Biochemist: The target is a DUF1659 domain-containing protein from Lactobacillales, possibly just one domain of it: MDEAKKLHAETSERKVKYDVALDDGKTKTYTLSKINVNLSYEDMDFLVRKIAKLQDVGEVTAIYEVQMNMIH

The starting binder is a nanobody: QLQLVESGGGLVQPGGSLRLSCEASGFTSDIDIMYWYRQAPGKQRELVAFIDSDGSTEYADSVKGRFTISRDNAKNTVYLQMNSLRPEDTAIYYCAKILPEREIAELYWGKGTPVTVSS

The predicted pose of the binder on its target:
């Protein structure tokens, strides 16, 4: 008796995108790529704010998690 | 070729100490952001310690006062001195480096070094 195959989702890629307010009033979007799938939202927030500060690019105004999940 | 090589993990009794090392090679960026993370079985990866190019440090509350991150820029090496170790510190410890490229920063990870704190 064949069991029905149950599909699963597995994260194949995880990134953080973040918006930075520029001096001219425009917004620019940056990416922190290749993050660990288990990294917490608090760690993501911390890291992107530190990167933005070190690069002297402006204040972070929005943070997004982007995932690609493979269904198989 | 970009590499992070971790060492110093092992088995230690509660109250003991370990010093982890992470040697970074092949990186040429002036920006040097280094981290230590850990992951216990079935747990989310937890940021443990952070050091930036200015020498500023940050620590997880669970390790403050017990762990110290430092670096030797001449050796391109970051250290994690772990004192007063507890069973809950048992984890695989990962060294990580952020390579910030203009609009895309990439996070690089070592293979990890296991630390077991057990009596």
């Amino acid at each position: 008796m064949d069991e029905a195959k149950k599909l699963h989702a597995e994260t194949s890629e995880r990134k953080v995108k973040y918006d930075v307010a520029l001096d001219d009033g425009k917004t620019k979007t940056y990416t922190l790529s290749k993050i660990n799938v288990n990294l917490s939202y608090e760690d993501m927030d911390f890291l992107v704010r530190k990167i933005a500060k070190l690069q002297d690019v402006g204040e972070v105004t929005a943070i997004y998690e982007v995932q690609m999940n493979m269904i198989h | 070729q970009l590499q992070l090589v971790e060492s110093g993990g092992g088995l230690v009794q509660p109250g003991g100490s370990l010093r982890l090392s992470c040697e970074a090679s092949g990186f040429t960026s002036d920006i040097d952001i280094m981290y230590w993370y850990r992951q216990a079985p079935g747990k989310q990866r937890e940021l443990v310690a952070f050091i930036d190019s200015d020498g500023s440090t940050e620590y997880a509350d669970s390790v403050k006062g017990r762990f110290t991150i430092s670096r030797d820029n001449a050796k391109n090496t970051v250290y994690l001195q772990m004192n007063s170790l507890r069973p809950e510190d048992t984890a695989i410890y990962y060294c990580a480096k952020i390579l910030p490229e203009r609009e895309i920063a990439e996070l690089y990870w070592g293979k990890g070094t296991p630390v077991t704190v057990s009596s």

How does it sit?

Structural biologist: All structures and binding effects here are computed, not measured. Numbering is sequential along each chain, not an antibody scheme. The binder's CDR3 pairs backbone to backbone with target strand residues T31 and S33, while its E103 and E106 form salt bridges with target K28 and K34. Binder I31, I33, Y35, F50 and I98 cover a largely hydrophobic helical face, formed by target F46, L47, K50, I51 and L54. The framework meets a target loop at N36 and N38.

Biochemist: Take that as the reference until a candidate beats it. True or false: I98E with A105N would favor binding.

Structural biologist: False; the pair is predicted to disfavor it. Both original CDR3 residues rest against target I51, and the candidate cannot be placed reliably. Burying a charge may be costly, but neither mutation is tested alone.

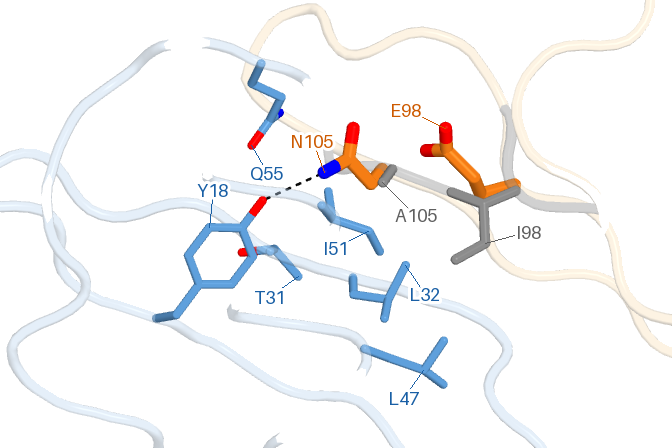
I98E and A105N near target L32, L47 and I51, with old side chains gray, new ones orange and target residues blue. In every panel, a dashed line is a polar contact in that particular model; the text goes by what most predictions agree on, which may be fewer bonds.

Biochemist: With P100S and I104F, is binding tightened or loosened?

Structural biologist: Seemingly neither, as modelled. In CDR3, serine 100 hydrogen-bonds to target Q55, which proline only grazes, and phenylalanine 104 reaches target S33 as well as T31. Binder L107 loses target I35, perhaps offsetting those additions.

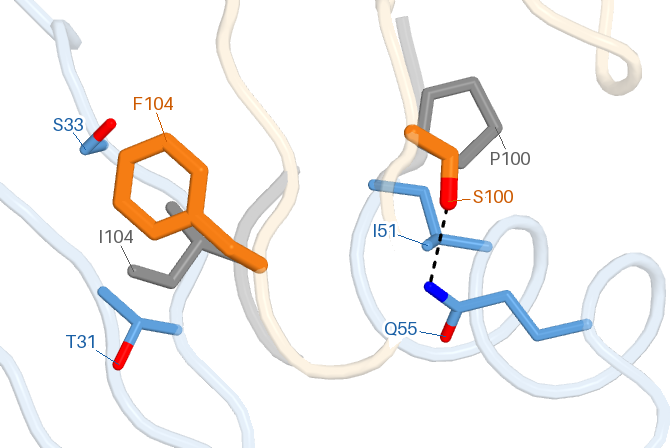
P100S and I104F with target T31, S33, I51 and Q55.

Biochemist: Is P100T with R102L a gain or a loss?

Structural biologist: A predicted wash. Threonine 100 settles against target Q55, while CDR3 position 102 hardly meets the target either way. Binder I104 loses target T31, and framework W109 loses its hydrogen bond to target K34.

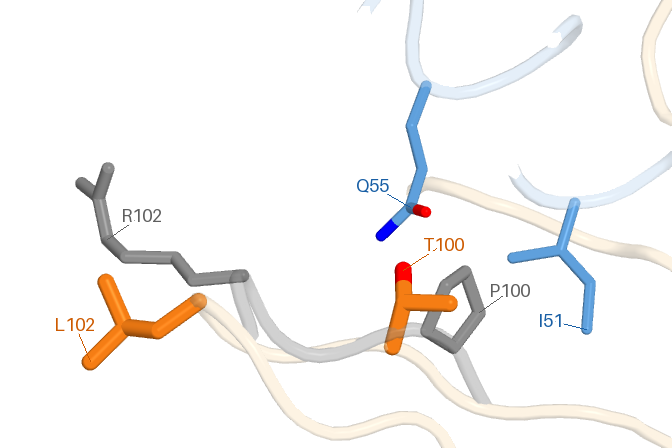
P100T and R102L beside target I51 and Q55.

Biochemist: Explain what E101G with A105S does to binding.

Structural biologist: It greatly enhances predicted binding, and this candidate becomes the reference. Glutamate 101 only brushes target Q55, whereas glycine makes a backbone hydrogen bond to it. Serine 105 preserves alanine's strand pairing and contact with target I51. Glycine's flexibility may help CDR3 fit, though the credit belongs to the pair.

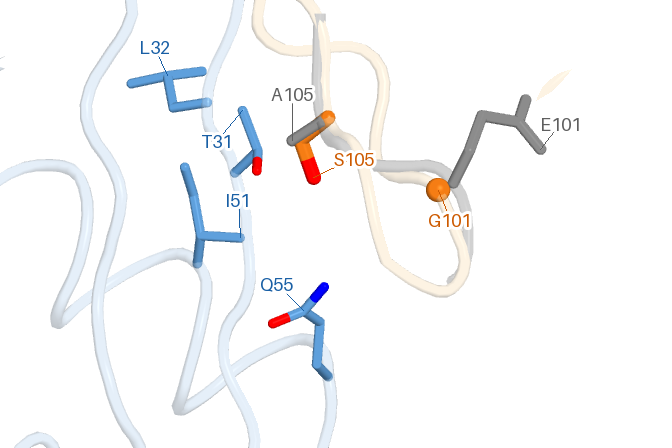
E101G and A105S with target T31, L32, I51 and Q55.

Biochemist: True or false: adding I31K and D32Y would favor binding.

Structural biologist: True, by prediction, so both CDR1 mutations carry forward. Position 31 trades packing against target L54 for a hydrogen bond to its backbone. Tyrosine 32 skims the same leucine, where aspartate has no steady contact. Binder D52 also gains target L54, and binder I98 gains target L32, so the benefit may be distributed.

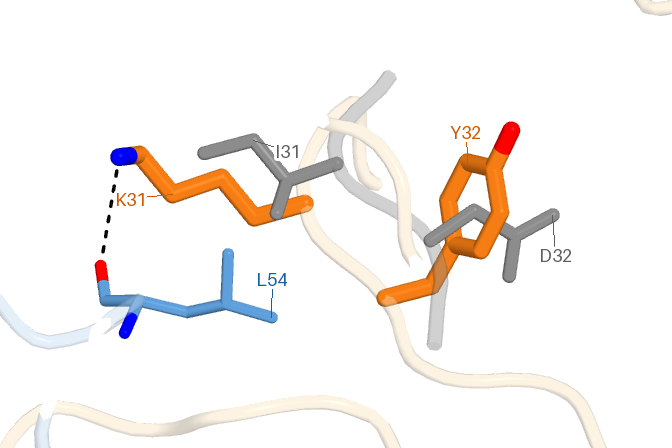
I31K and D32Y beside target L54.

Biochemist: Does I33V tighten or loosen binding?

Structural biologist: It loosens it, by the look of the prediction. This CDR1 isoleucine lies against target K50, I51 and L54. Valine, one carbon shorter, only grazes the helix, which suggests that reach matters here.

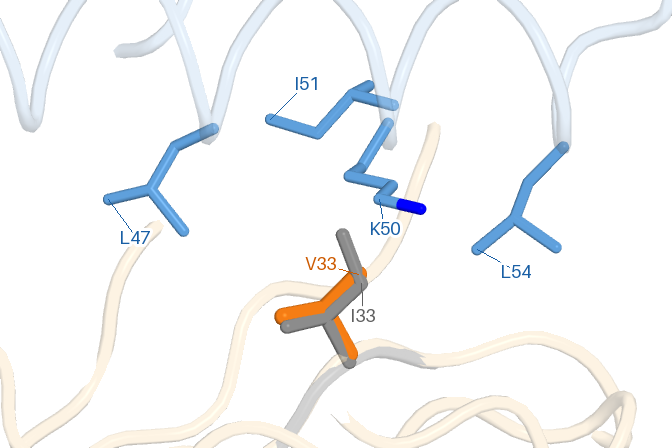
I33V facing target L47, K50, I51 and L54.

Biochemist: In your view, is D54Y with I98F a gain or a loss?

Structural biologist: A large predicted loss. CDR2 position 54 stays marginal. Phenylalanine 98 keeps target L32 and I51 but loses target L47, and binder K31 and D52 let go of target L54. The ring may fit poorly between strand and helix, although D54Y could contribute.

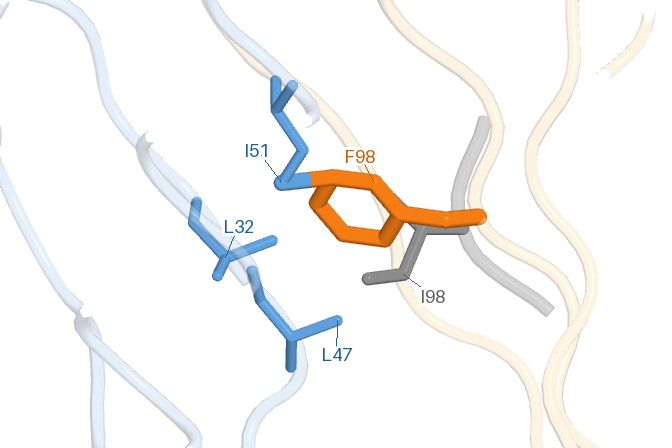
I98F among target L32, L47 and I51.

Biochemist: What do Y32V and L107T do together?

Structural biologist: They impair modelled binding. Position 32 still just skims target L54. In CDR3, threonine 107 keeps the strand pairing and adds a hydrogen bond to target S33, but gives up target I35. Binder K31, D52 and I98 lose helix contacts, which new hydrogen bonds from framework Q44 apparently cannot repay.

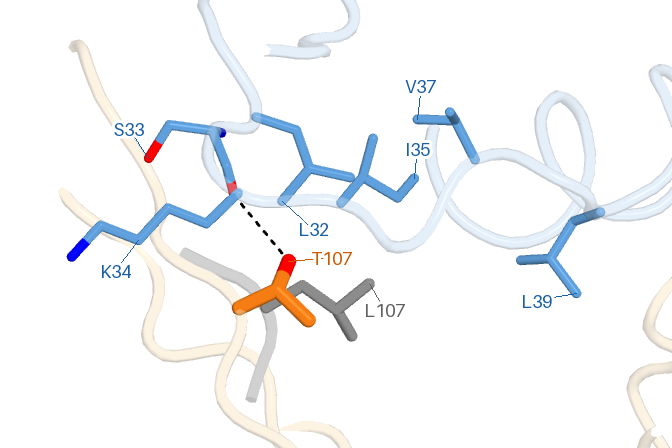
L107T near target S33, I35 and V37.

Biochemist: True or false: I98W alone would favor binding.

Structural biologist: False; it is expected to disfavor binding strongly. Isoleucine nestles among target L32, L47 and I51, whereas the tryptophan candidate has no dependable bound arrangement. Tryptophan is hydrophobic too, but probably too bulky for this space.

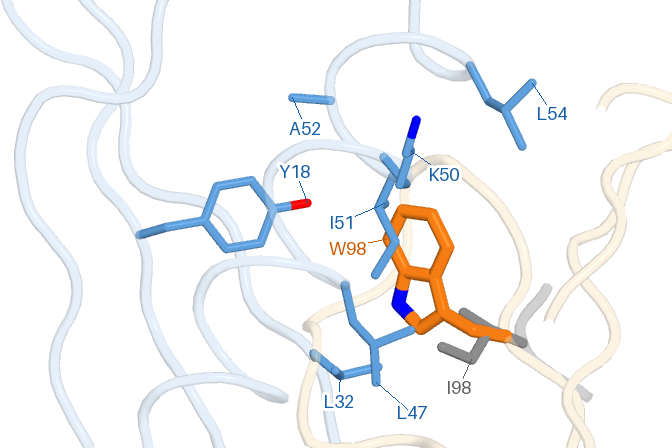
I98W laid onto the reference's pose, among target Y18, L32, L47 and I51.

Biochemist: With I98M and G101L, is binding tightened or loosened?

Structural biologist: Much loosened, in the prediction. The reference has isoleucine's packing and glycine's bond to target Q55, but this candidate's placement is too uncertain for comparison. Losing either isoleucine's branched shape or glycine's freedom could be responsible.

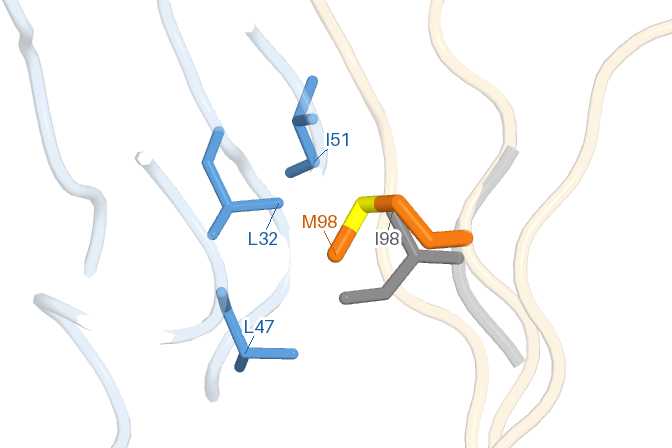
I98M with target L32, L47 and I51.

Biochemist: Would you call D52E with L107E a gain or a loss?

Structural biologist: Neither; computed binding is about the same. In CDR2, glutamate 52 eases away from target L54. Glutamate 107 loses target I35 but keeps its backbone pairing with target S33. Binder I98 also loses some packing, and new framework contacts from Y37, Q44 and R45 may compensate.

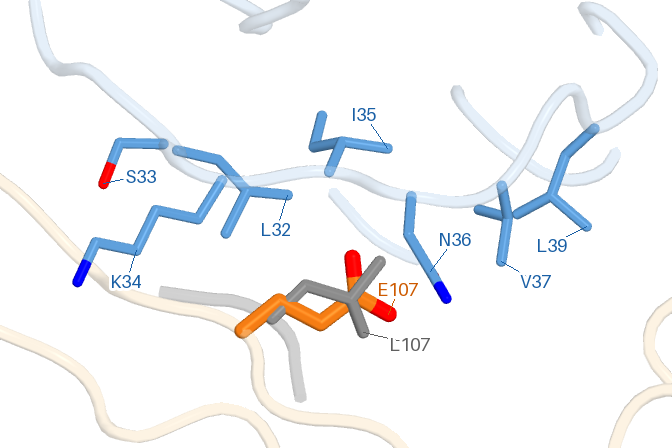
L107E near target S33, K34 and I35.

Biochemist: Explain the effect of G101S with E106I.

Structural biologist: It impairs predicted binding. Serine 101 retains the backbone bond to target Q55, and isoleucine 106 lies against target K34 as glutamate does. The contacts leave this unexplained, though removing a negative charge beside lysine or stiffening CDR3 could hurt.

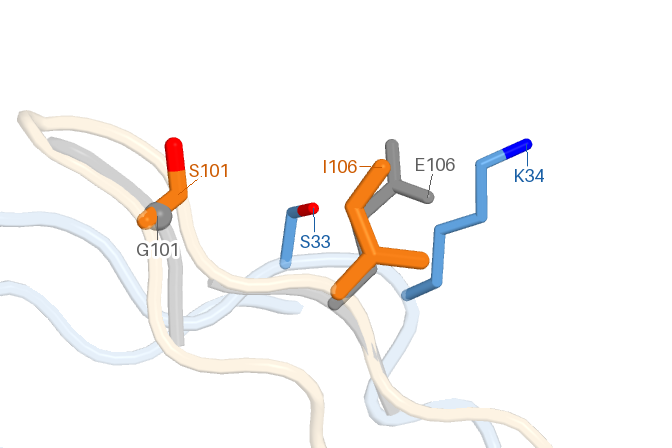
G101S and E106I with target S33 and K34.

Biochemist: True or false: P100V would favor binding.

Structural biologist: True, as modelled, and this becomes the reference. Proline contacts target L54, while valine spans target I51, L54 and Q55. Binder E103 also gains target Y30, and binder Y108 hydrogen-bonds to target K34. A branched, nonpolar side chain seems to suit this patch. Serine and threonine bring no predicted gain, but they come with other mutations on an earlier reference.

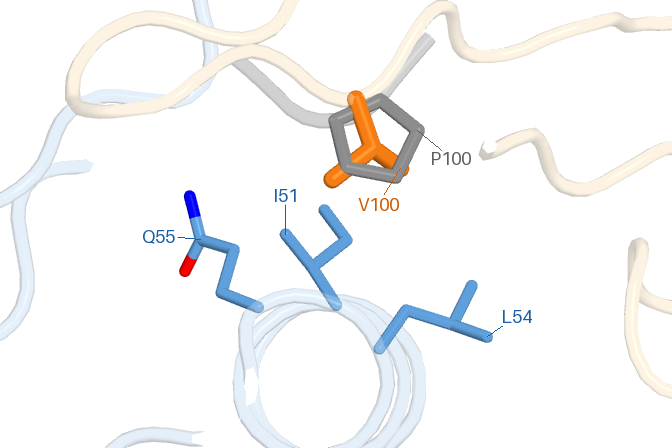
P100V against target I51, L54 and Q55.

Biochemist: Do S105L and L107V tighten or loosen binding?

Structural biologist: They are predicted to loosen it. Strand pairing survives, and valine 107 keeps target I35 while adding target L32. Leucine 105, however, lacks serine's packing against target L32 and I51, and binder G101 loses its bond to target Q55. Position 105 may have room only for a small residue.

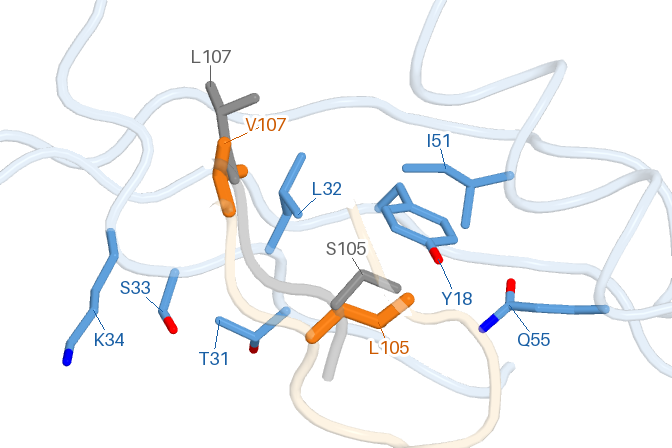
S105L and L107V with target T31, L32, S33 and I51.

Biochemist: Is Y32K with E103S a gain or a loss?

Structural biologist: A large loss, by computation. Position 32 remains peripheral. Serine 103 keeps the backbone pairing with target T31, but loses glutamate's salt bridge to target K28 and its packing against that lysine and target Y30. That is the likelier cause, although Y32K cannot be excluded.

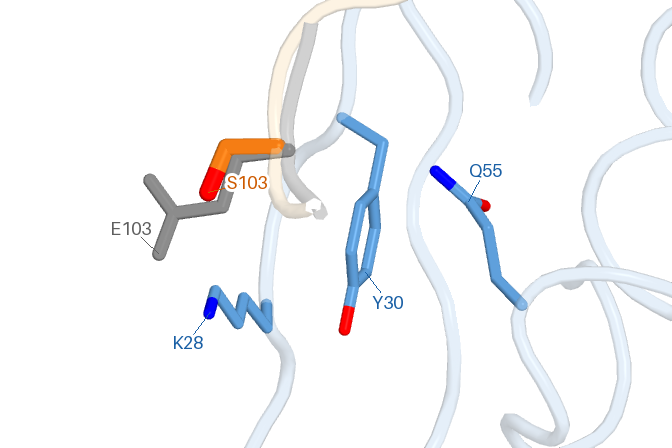
E103S near target K28, Y30 and Q55.

Biochemist: What does I104T do to binding?

Structural biologist: It leaves predicted binding essentially unchanged, so the reference stands. Isoleucine here only brushes target T31 and S33, and threonine rests against target T31. Phenylalanine also appears tolerated, so this CDR3 side chain probably matters little.

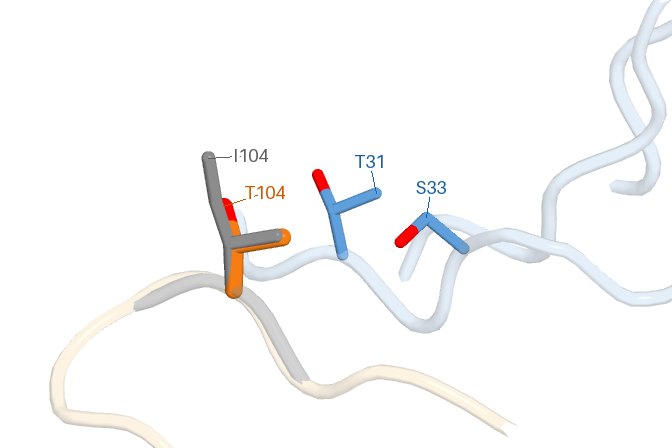
I104T beside target T31 and S33.

Biochemist: Which candidate is best overall?

Structural biologist: The one carrying I31K, D32Y, P100V, E101G and A105S. It has a confidently modelled interface and is predicted to bind far better than the start: QLQLVESGGGLVQPGGSLRLSCEASGFTSDKYIMYWYRQAPGKQRELVAFIDSDGSTEYADSVKGRFTISRDNAKNTVYLQMNSLRPEDTAIYYCAKILVGREISELYWGKGTPVTVSS

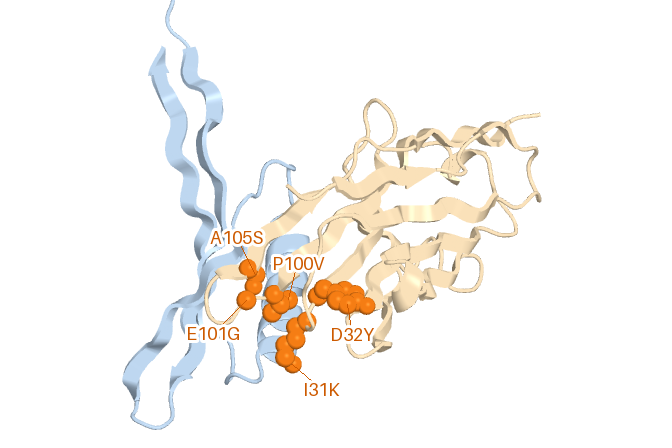
The whole final complex, with the target pale blue, the binder pale orange and side chains that differ from the start as orange spheres.

Biochemist: What does this target want from a binder?

Structural biologist: The predictions favor a CDR3 that pairs with the target's strand through binder positions 103, 105 and 107, alongside closely fitted hydrophobic side chains on the target's helix. On the binder, that means isoleucine at 33 and 98 and valine at 100. On evidence from paired mutations, they also favor glycine at 101, a small residue such as serine at 105, lysine and tyrosine at 31 and 32, and glutamates at 103 and 106 facing target K28 and K34. Binder position 104 looks permissive.

They disfavor shortening the side chain at 33 or putting tryptophan at 98. Less directly, they argue against the other replacements tried at 98, bulk at 105 and removal of either glutamate. Extra hydrogen bonds are not enough to improve predicted binding when the hydrophobic fit suffers.